Side-chain swaps in a minibinder against a DUF1569 domain-containing protein

The target is a DUF1569 domain-containing protein from an Acidobacteriota bacterium.

Target sequence: MKSLRDHATRQLIKQRLAGLTAEARPLWGKMDAAQMVCHLTDGILMASGDRPIDDRSDLVSRTVGKFMVLYVINIPKDVPTPSGLDQMQDGTRPGEFDADVRRLFDEMDRLSQLPDDHSWGSHPYFGPMSAREWKILGYKHMDHHLRQFGL

Starting binder: MSKKKKLVIRLLLQALPYLDPEERKIALEVIRELLEADDSDEEVDEEAEFFIAYMAEWLEEKKEEQ

The predicted pose of the binder on its target:
Amino acid sequence: MKSLRDHATRQLIKQRLAGLTAEARPLWGKMDAAQMVCHLTDGILMASGDRPIDDRSDLVSRTVGKFMVLYVINIPKDVPTPSGLDQMQDGTRPGEFDADVRRLFDEMDRLSQLPDDHSWGSHPYFGPMSAREWKILGYKHMDHHLRQFGL
Amino acid sequence: MSKKKKLVIRLLLQALPYLDPEERKIALEVIRELLEADDSDEEVDEEAEFFIAYMAEWLEEKKEEQ
């Protein structure tokens, strides 16, 4: 199981992101490359609790949804995005591209260094999440959007 | 036990034969937690229903691979 806990896994993600240009086009969806970088950082800050997103989870999403996405399937392409994470709505807007990429790298490393008993954020679909669960999902979220851009 | 809770448990039980040992252990722990938790009547959001559909499709694909 790949996880952002692992330094080797984070380095591979950074190498894939190094292939991204500001002009890159997605294979699906509406985000451009700059928006995607901000979207990934917003997700990391949600995990750390620095960008709280309302817990709208129910029994099904906290159980079946979380289990399937963490352990069984890739993140589906058509899962609705809450407005606070949606770059077309309230998600963080892009600044300078290289600076946004550097911030993403730094926040990914910072997340990996937070202790297990850190006050982790809740996920809008999966509810409360442990350190281990957030770092697994963090990898899957990165991988999903890198695939979206052919990386 | 609520109707949605019963459905979730049934889907997890049906998934067990198709999971590897580590995944199966996690699924059994989730089932145990569901059985032990207090029931609450919660409306399932339209977004959460996508996960039910994805699990059902995944199960059908696994059954067809046999």

All structures and binding outcomes here are computed predictions, and none has been measured.

1. Val44Glu changes a binder loop residue that grazes target Asp58, and Phe51Leu shrinks a helix 3 ring lying against target Ser61, Gly65, Val69, Tyr125 and Phe126. It would seem from the model that the pair leaves affinity lower. Glu44 finds no steady partner, Leu51 keeps only Gly65, and binder Tyr54 loses its hydrogen bond to target Asp78. Leucine probably underfills the site, though either swap could contribute.

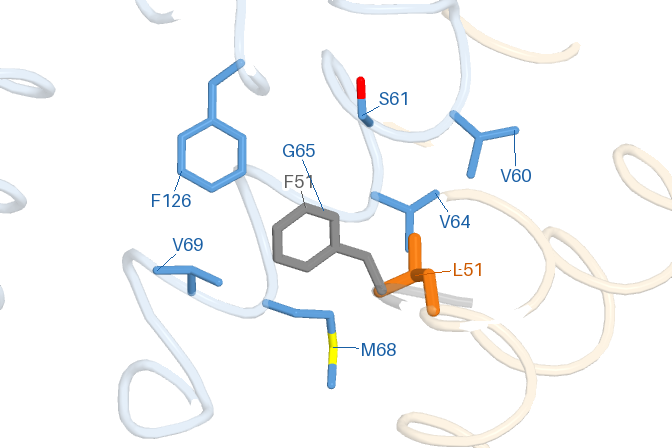
Phe51Leu near target Gly65, Val69 and Phe126, with the old side chain gray, the new one orange and target residues blue. Dashes in these pictures mark polar contacts in a single prediction; some don't hold up in repeat predictions, and the text doesn't count them.

2. Leu19Tyr replaces a binder loop residue resting on target Phe67, while Phe51Asn makes that same helix 3 ring small and polar. Our calculations indicate that the pair strongly disfavors complex formation. No reliable pose emerges, but asparagine is plausibly a poor match for a largely nonpolar site.

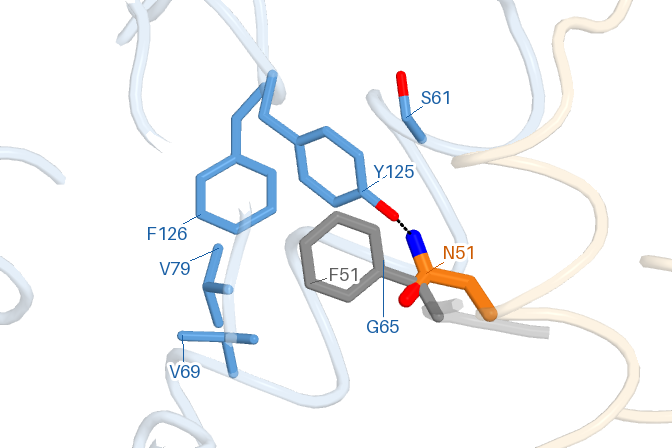
Phe51Asn near target Val69, Tyr125 and Phe126.

3. Lys5Asp reverses a charge in binder helix 1, where the lysine only brushes target Leu59. Relative to the best design so far, the predicted interaction is weaker. The pose is uncertain, and so slight a contact explains little, although repulsion from nearby target Asp58 is conceivable.

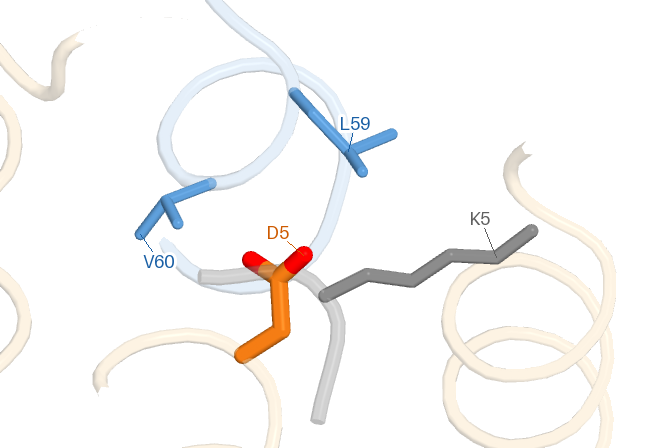
Lys5Asp beside target Leu59 and Val60.

4. Leu19Met alters the binder's contact with target Phe67, and Ile52Val shortens a helix 3 residue touching target Val60. For this pair, the model expects binding to fall sharply. It cannot place the binder with confidence. Both swaps preserve nonpolar character, so shape may matter, but the size of the loss is unexplained.

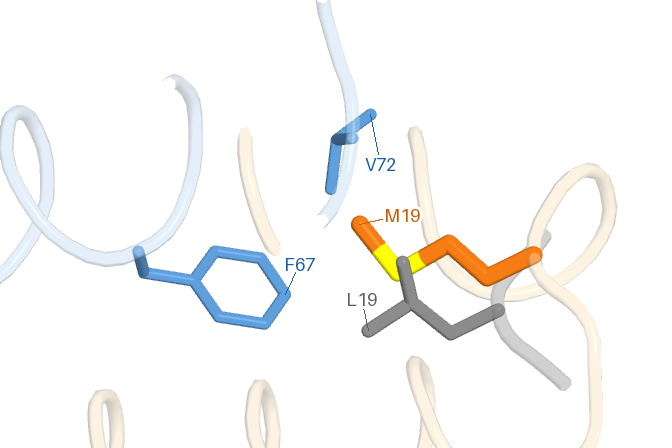
Leu19Met beside target Phe67 and Val72.

5. Glu42Pro stiffens the binder loop where it skims target Leu59. Tyr54Phe removes the hydroxyl from a helix 3 residue that rests on target Pro76 and hydrogen-bonds to Asp78. Next to the best design so far, this variant is predicted to bind worse, with no dependable pose. Phenylalanine cannot make that side-chain bond, and proline may also distort the loop.

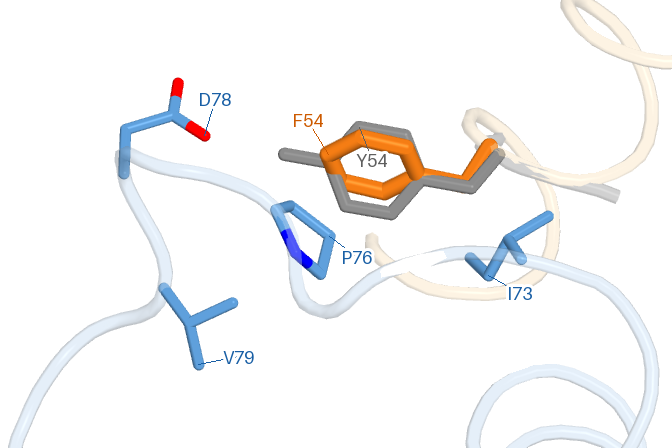
Tyr54Phe near target Pro76 and Asp78.

6. Val44Ile enlarges the binder residue grazing target Asp58. Asp45Tyr replaces its loop neighbor, which forms a salt bridge with target Arg56 and a backbone hydrogen bond to Asp58. It would seem that these swaps leave computed affinity lower. Ile44 reaches target Val60, and Tyr45 lies along target Arg56, Ser57 and Asp58, keeping the backbone bond. The added packing may not repay the lost salt bridge.

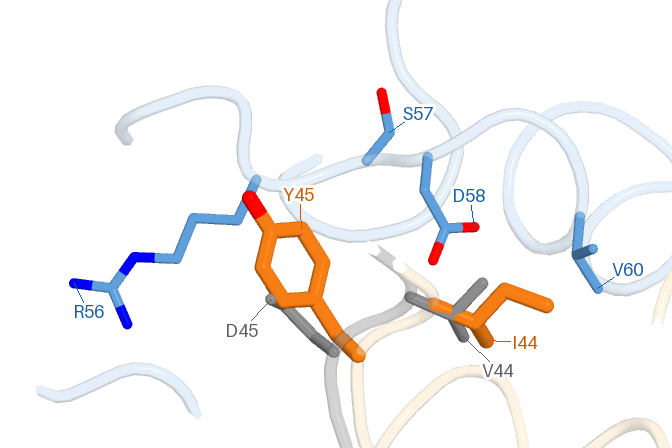
Asp45Tyr and Val44Ile with target Arg56, Ser57, Asp58 and Val60.

7. Ala27Lys puts a long, charged side chain where binder helix 2 meets target Phe67, and Glu43Pro changes a loop residue at the fringe of target Asp58. Our calculations indicate that the pair heavily disfavors association. Without a trustworthy pose the cause is open, but lysine may crowd a spot that alanine fits.

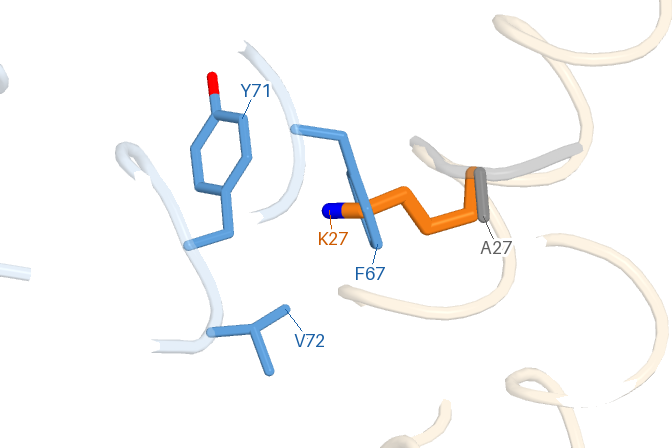
Ala27Lys laid onto the earlier design's pose, near target Phe67 and Tyr71.

8. Glu42Arg reverses the binder charge skimming target Leu59, and Ile52Trp places a bulky ring at the contact with target Val60. Relative to the best design so far, the modelled interaction is weaker. The binder's placement is unclear. Tryptophan could be too large, or arginine could be repelled by target Arg62.

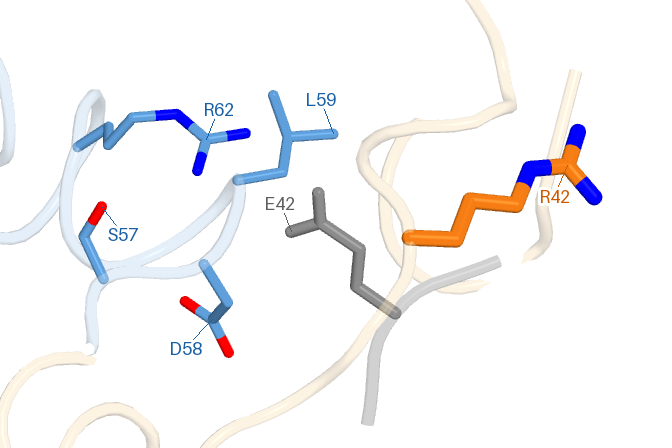
Glu42Arg near target Asp58, Leu59 and Arg62.

9. Glu23Tyr changes a binder helix 2 residue that lightly touches target Phe67 and Tyr71. Trp58Ile removes the helix 3 ring covering target Met68, Val72 and Ile73. Here the model expects binding to fall steeply and offers no convincing pose. Isoleucine probably cannot span that hydrophobic patch, though Tyr23 may share the blame.

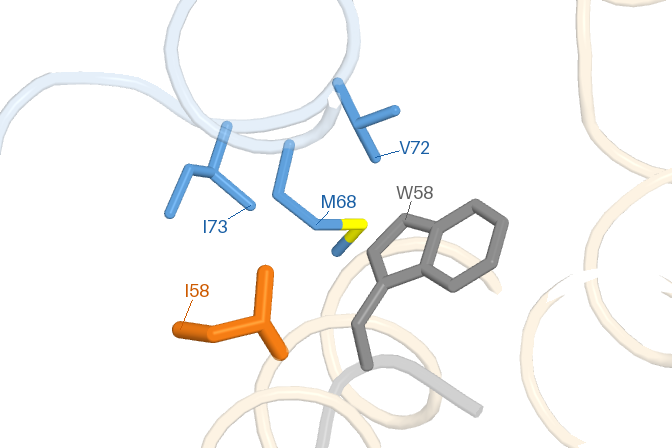
Trp58Ile beside target Met68, Val72 and Ile73.

10. Glu42Leu makes the binder loop more hydrophobic near target Leu59, while Met55Tyr replaces a helix 3 residue nestled against target Met68. Next to the best design so far, this variant is expected to bind far worse. No pose is secure. A rigid ring may fail to fit where flexible methionine can adapt.

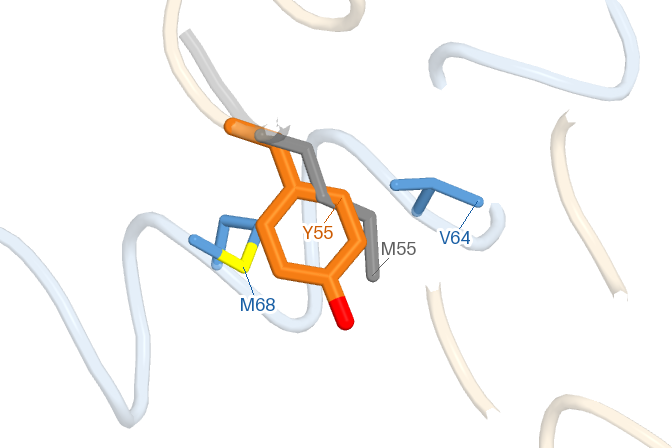
Met55Tyr beside target Val64 and Met68.

11. Ile26Trp and Ala27Gln enlarge adjacent residues in binder helix 2. Both originally touch target Phe67, and Ile26 also meets Tyr71. It would seem that the pair leaves predicted affinity much lower. The complex is not reliably modelled, but extra bulk could hold the helix off these rings.

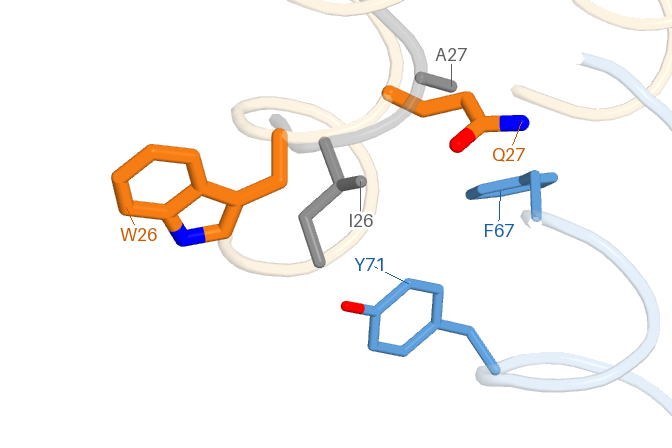
Ile26Trp and Ala27Gln laid onto the earlier design's pose, by target Phe67 and Tyr71.

12. Glu47Ile and Phe50Met sit in binder helix 3, where both old residues lie against target Pro80 and Glu47 also touches Tyr125. Our calculations indicate that the pair favors complex formation. Ile47 keeps both partners, Met50 adds target Val79 to Pro80, and binder Leu12 gains target Val64. Removing a charge from a nonpolar surface may help, as may methionine's flexibility. Both swaps carry forward in the best design so far.

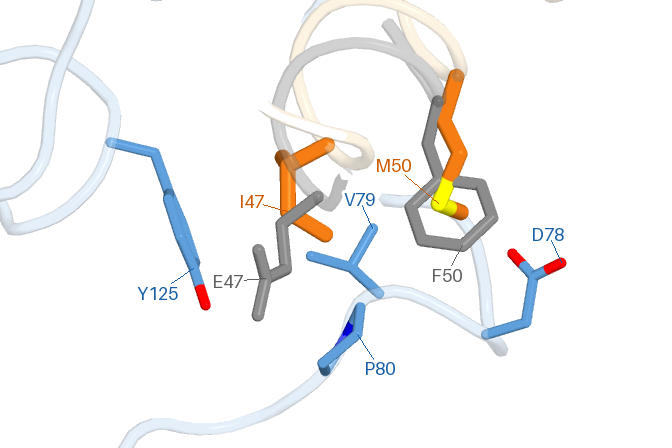
Glu47Ile and Phe50Met with target Val79, Pro80 and Tyr125.

13. Lys5Arg in binder helix 1 and Asp41Glu in the loop preserve charge at positions with no steady target contact. Relative to the best design so far, the predicted interaction is stronger. Both new residues touch target Leu59, and Glu41 forms a salt bridge with target Arg62. Binder Leu19 also gains target Val72, while binder Ile52 slips off target Val60. Longer reach probably helps, though the swaps cannot be credited separately. Both are kept.

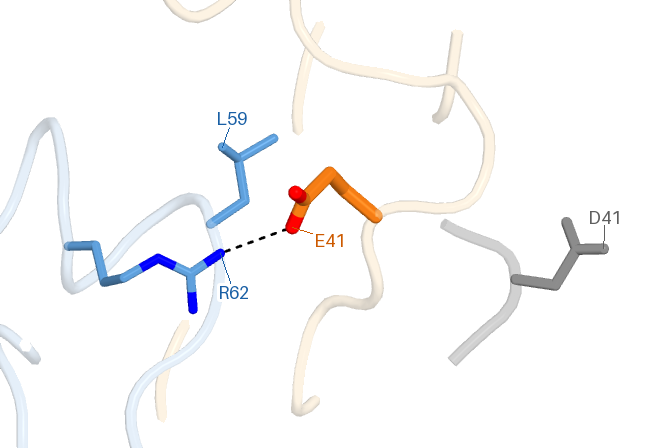
Asp41Glu near target Leu59 and Arg62, with the old binder laid onto the new pose.

14. Glu43Arg reverses a binder loop charge bordering target Asp58, Leu59 and Val60. Tyr54Gly strips away a side chain that now lies on target Pro76, Asp78 and Val79 and still hydrogen-bonds to Asp78. The model expects binding to drop greatly, and the pose is unresolved. Glycine gives up the ring and hydroxyl and may also destabilize helix 3.

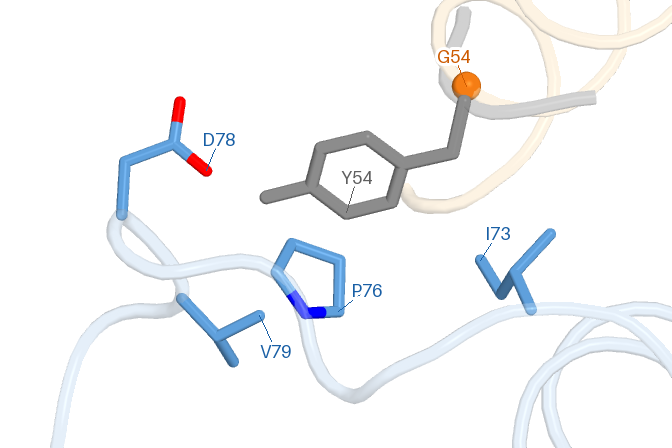
Tyr54Gly laid onto the earlier design's pose, near target Pro76, Asp78 and Val79.

15. Ala48Gly removes a binder helix 3 methyl group that touches target Val60. Next to the best design so far, this variant is predicted to bind about equally well. Gly48 makes a backbone hydrogen bond to target Asp58, and binder Val44 and Ile52 take over contact with Val60, but Val44 loses its own bond to Asp58. Gains and losses appear to cancel, and Ala48 stays.

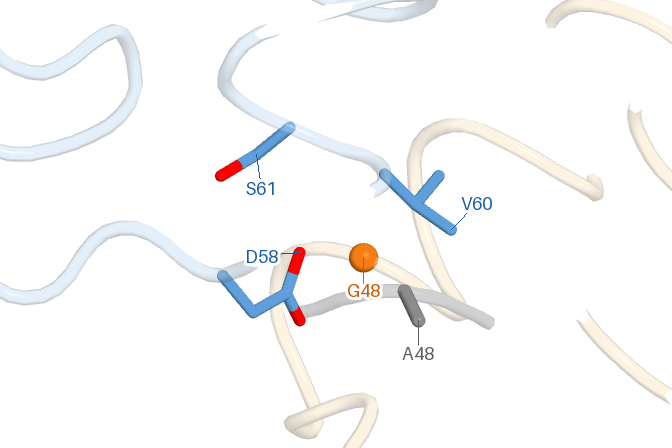
Ala48Gly near target Asp58, Val60 and Ser61.

16. Met50Leu changes a binder residue now resting on target Pro80 and Tyr125, and Tyr54Gln replaces the ring bonded to target Asp78. It would seem that the pair leaves modelled affinity lower. Leu50 shifts to target Pro76, Asp78 and Val79, while Gln54 touches target Ile73 and Pro76 without the hydrogen bond. Binder Asp45 also approaches the like-charged target Asp58. Losing tyrosine's bond is a plausible cause, though not an isolated one.

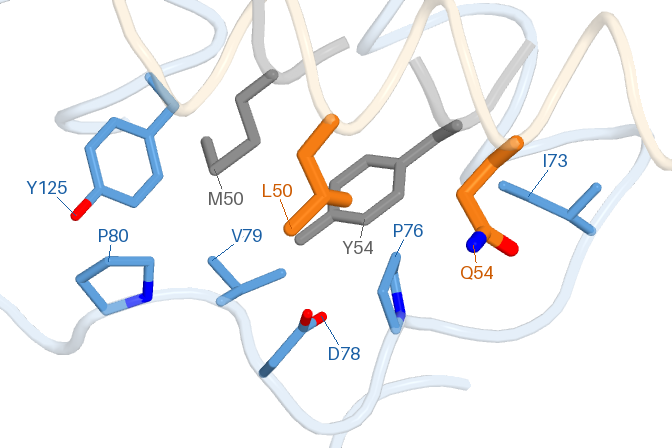
Tyr54Gln and Met50Leu near target Pro76, Asp78, Val79 and Pro80.

17. Glu23Gln neutralizes a binder helix 2 residue that just grazes target Phe67, Tyr71 and Val72. Our calculations indicate that this swap favors complex formation. Gln23 hydrogen-bonds to the backbone of target Tyr71, probably because its amide can donate a bond where a carboxylate cannot. The swap joins the best design so far.

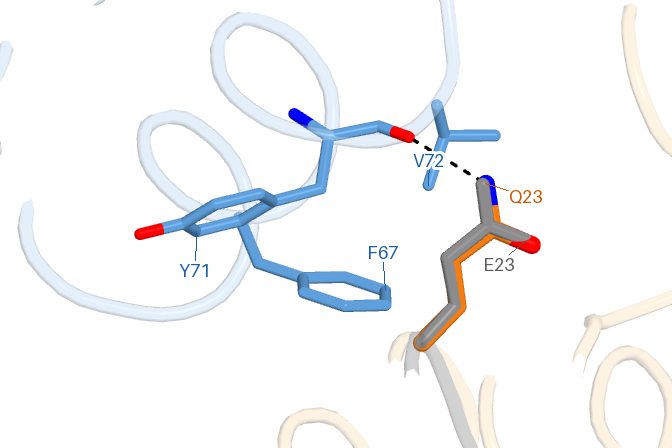
Glu23Gln beside target Phe67, Tyr71 and Val72.

18. Ala27Tyr and Ile52Tyr introduce rings where the binder sits against target Phe67 and skims target Val60, respectively. Relative to the best design so far, the computed interaction is far weaker, with no credible pose. Crowding at position 27 would fit the lysine and glutamine variants too, although each carries a second swap.

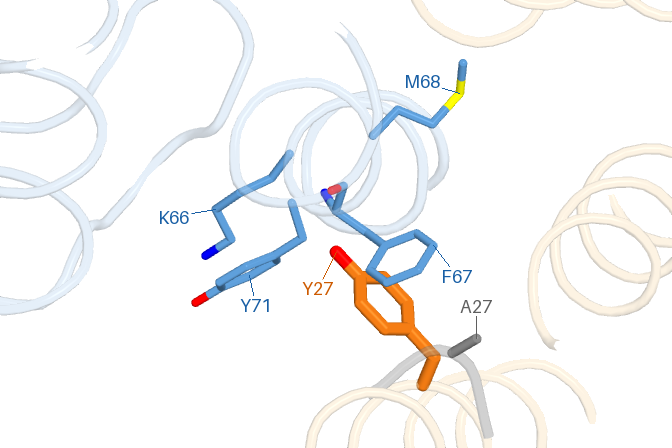
Ala27Tyr laid onto the earlier design's pose, near target Phe67 and Tyr71.

The best design overall is variant 17, which combines Lys5Arg, Glu23Gln, Asp41Glu, Glu47Ile and Phe50Met. It is predicted to bind far better than the starting binder, with a confidently modelled interface.

Final binder: MSKKRKLVIRLLLQALPYLDPEQRKIALEVIRELLEADDSEEEVDEIAEMFIAYMAEWLEEKKEEQ

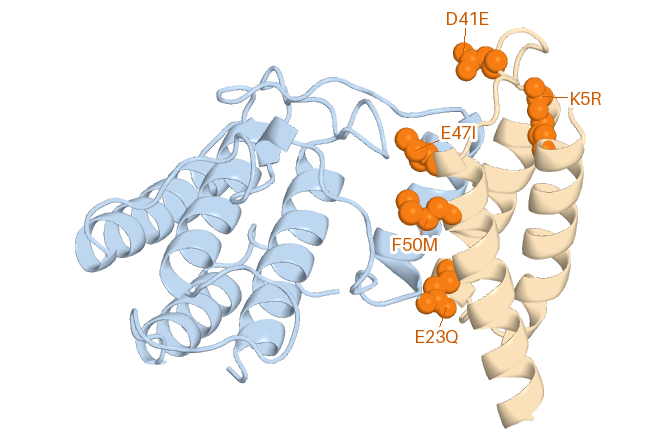
The final complex, with the target pale blue, the binder pale orange and side chains that differ from the start as orange spheres.

The predictions favor a binder that covers the target's hydrophobic helical surface from Leu59 to Val72 and the adjoining loops. Binder Val8, Leu12, Leu19, Ile26, Val30 and Leu34 supply aliphatic packing, with small Ala27 against target Phe67. In binder helix 3, the favored set is aromatic Phe51 by target Tyr125 and Phe126, Trp58 over target Val72 and Ile73, and Tyr54 bonded to target Asp78, alongside nonpolar Ile47, Met50 and Met55.

Around the rim, the model prefers polar binder side chains that reach a partner: Arg5 on target Leu59, Glu41 paired with target Arg62, and Gln23 bonded to the backbone of target Tyr71. It disfavors aspartate at binder position 5. Mostly on the evidence of paired swaps, it also argues against enlarging binder positions 26, 27, 52 or 55, shrinking the rings at 51, 54 or 58, or putting proline at 42 or 43.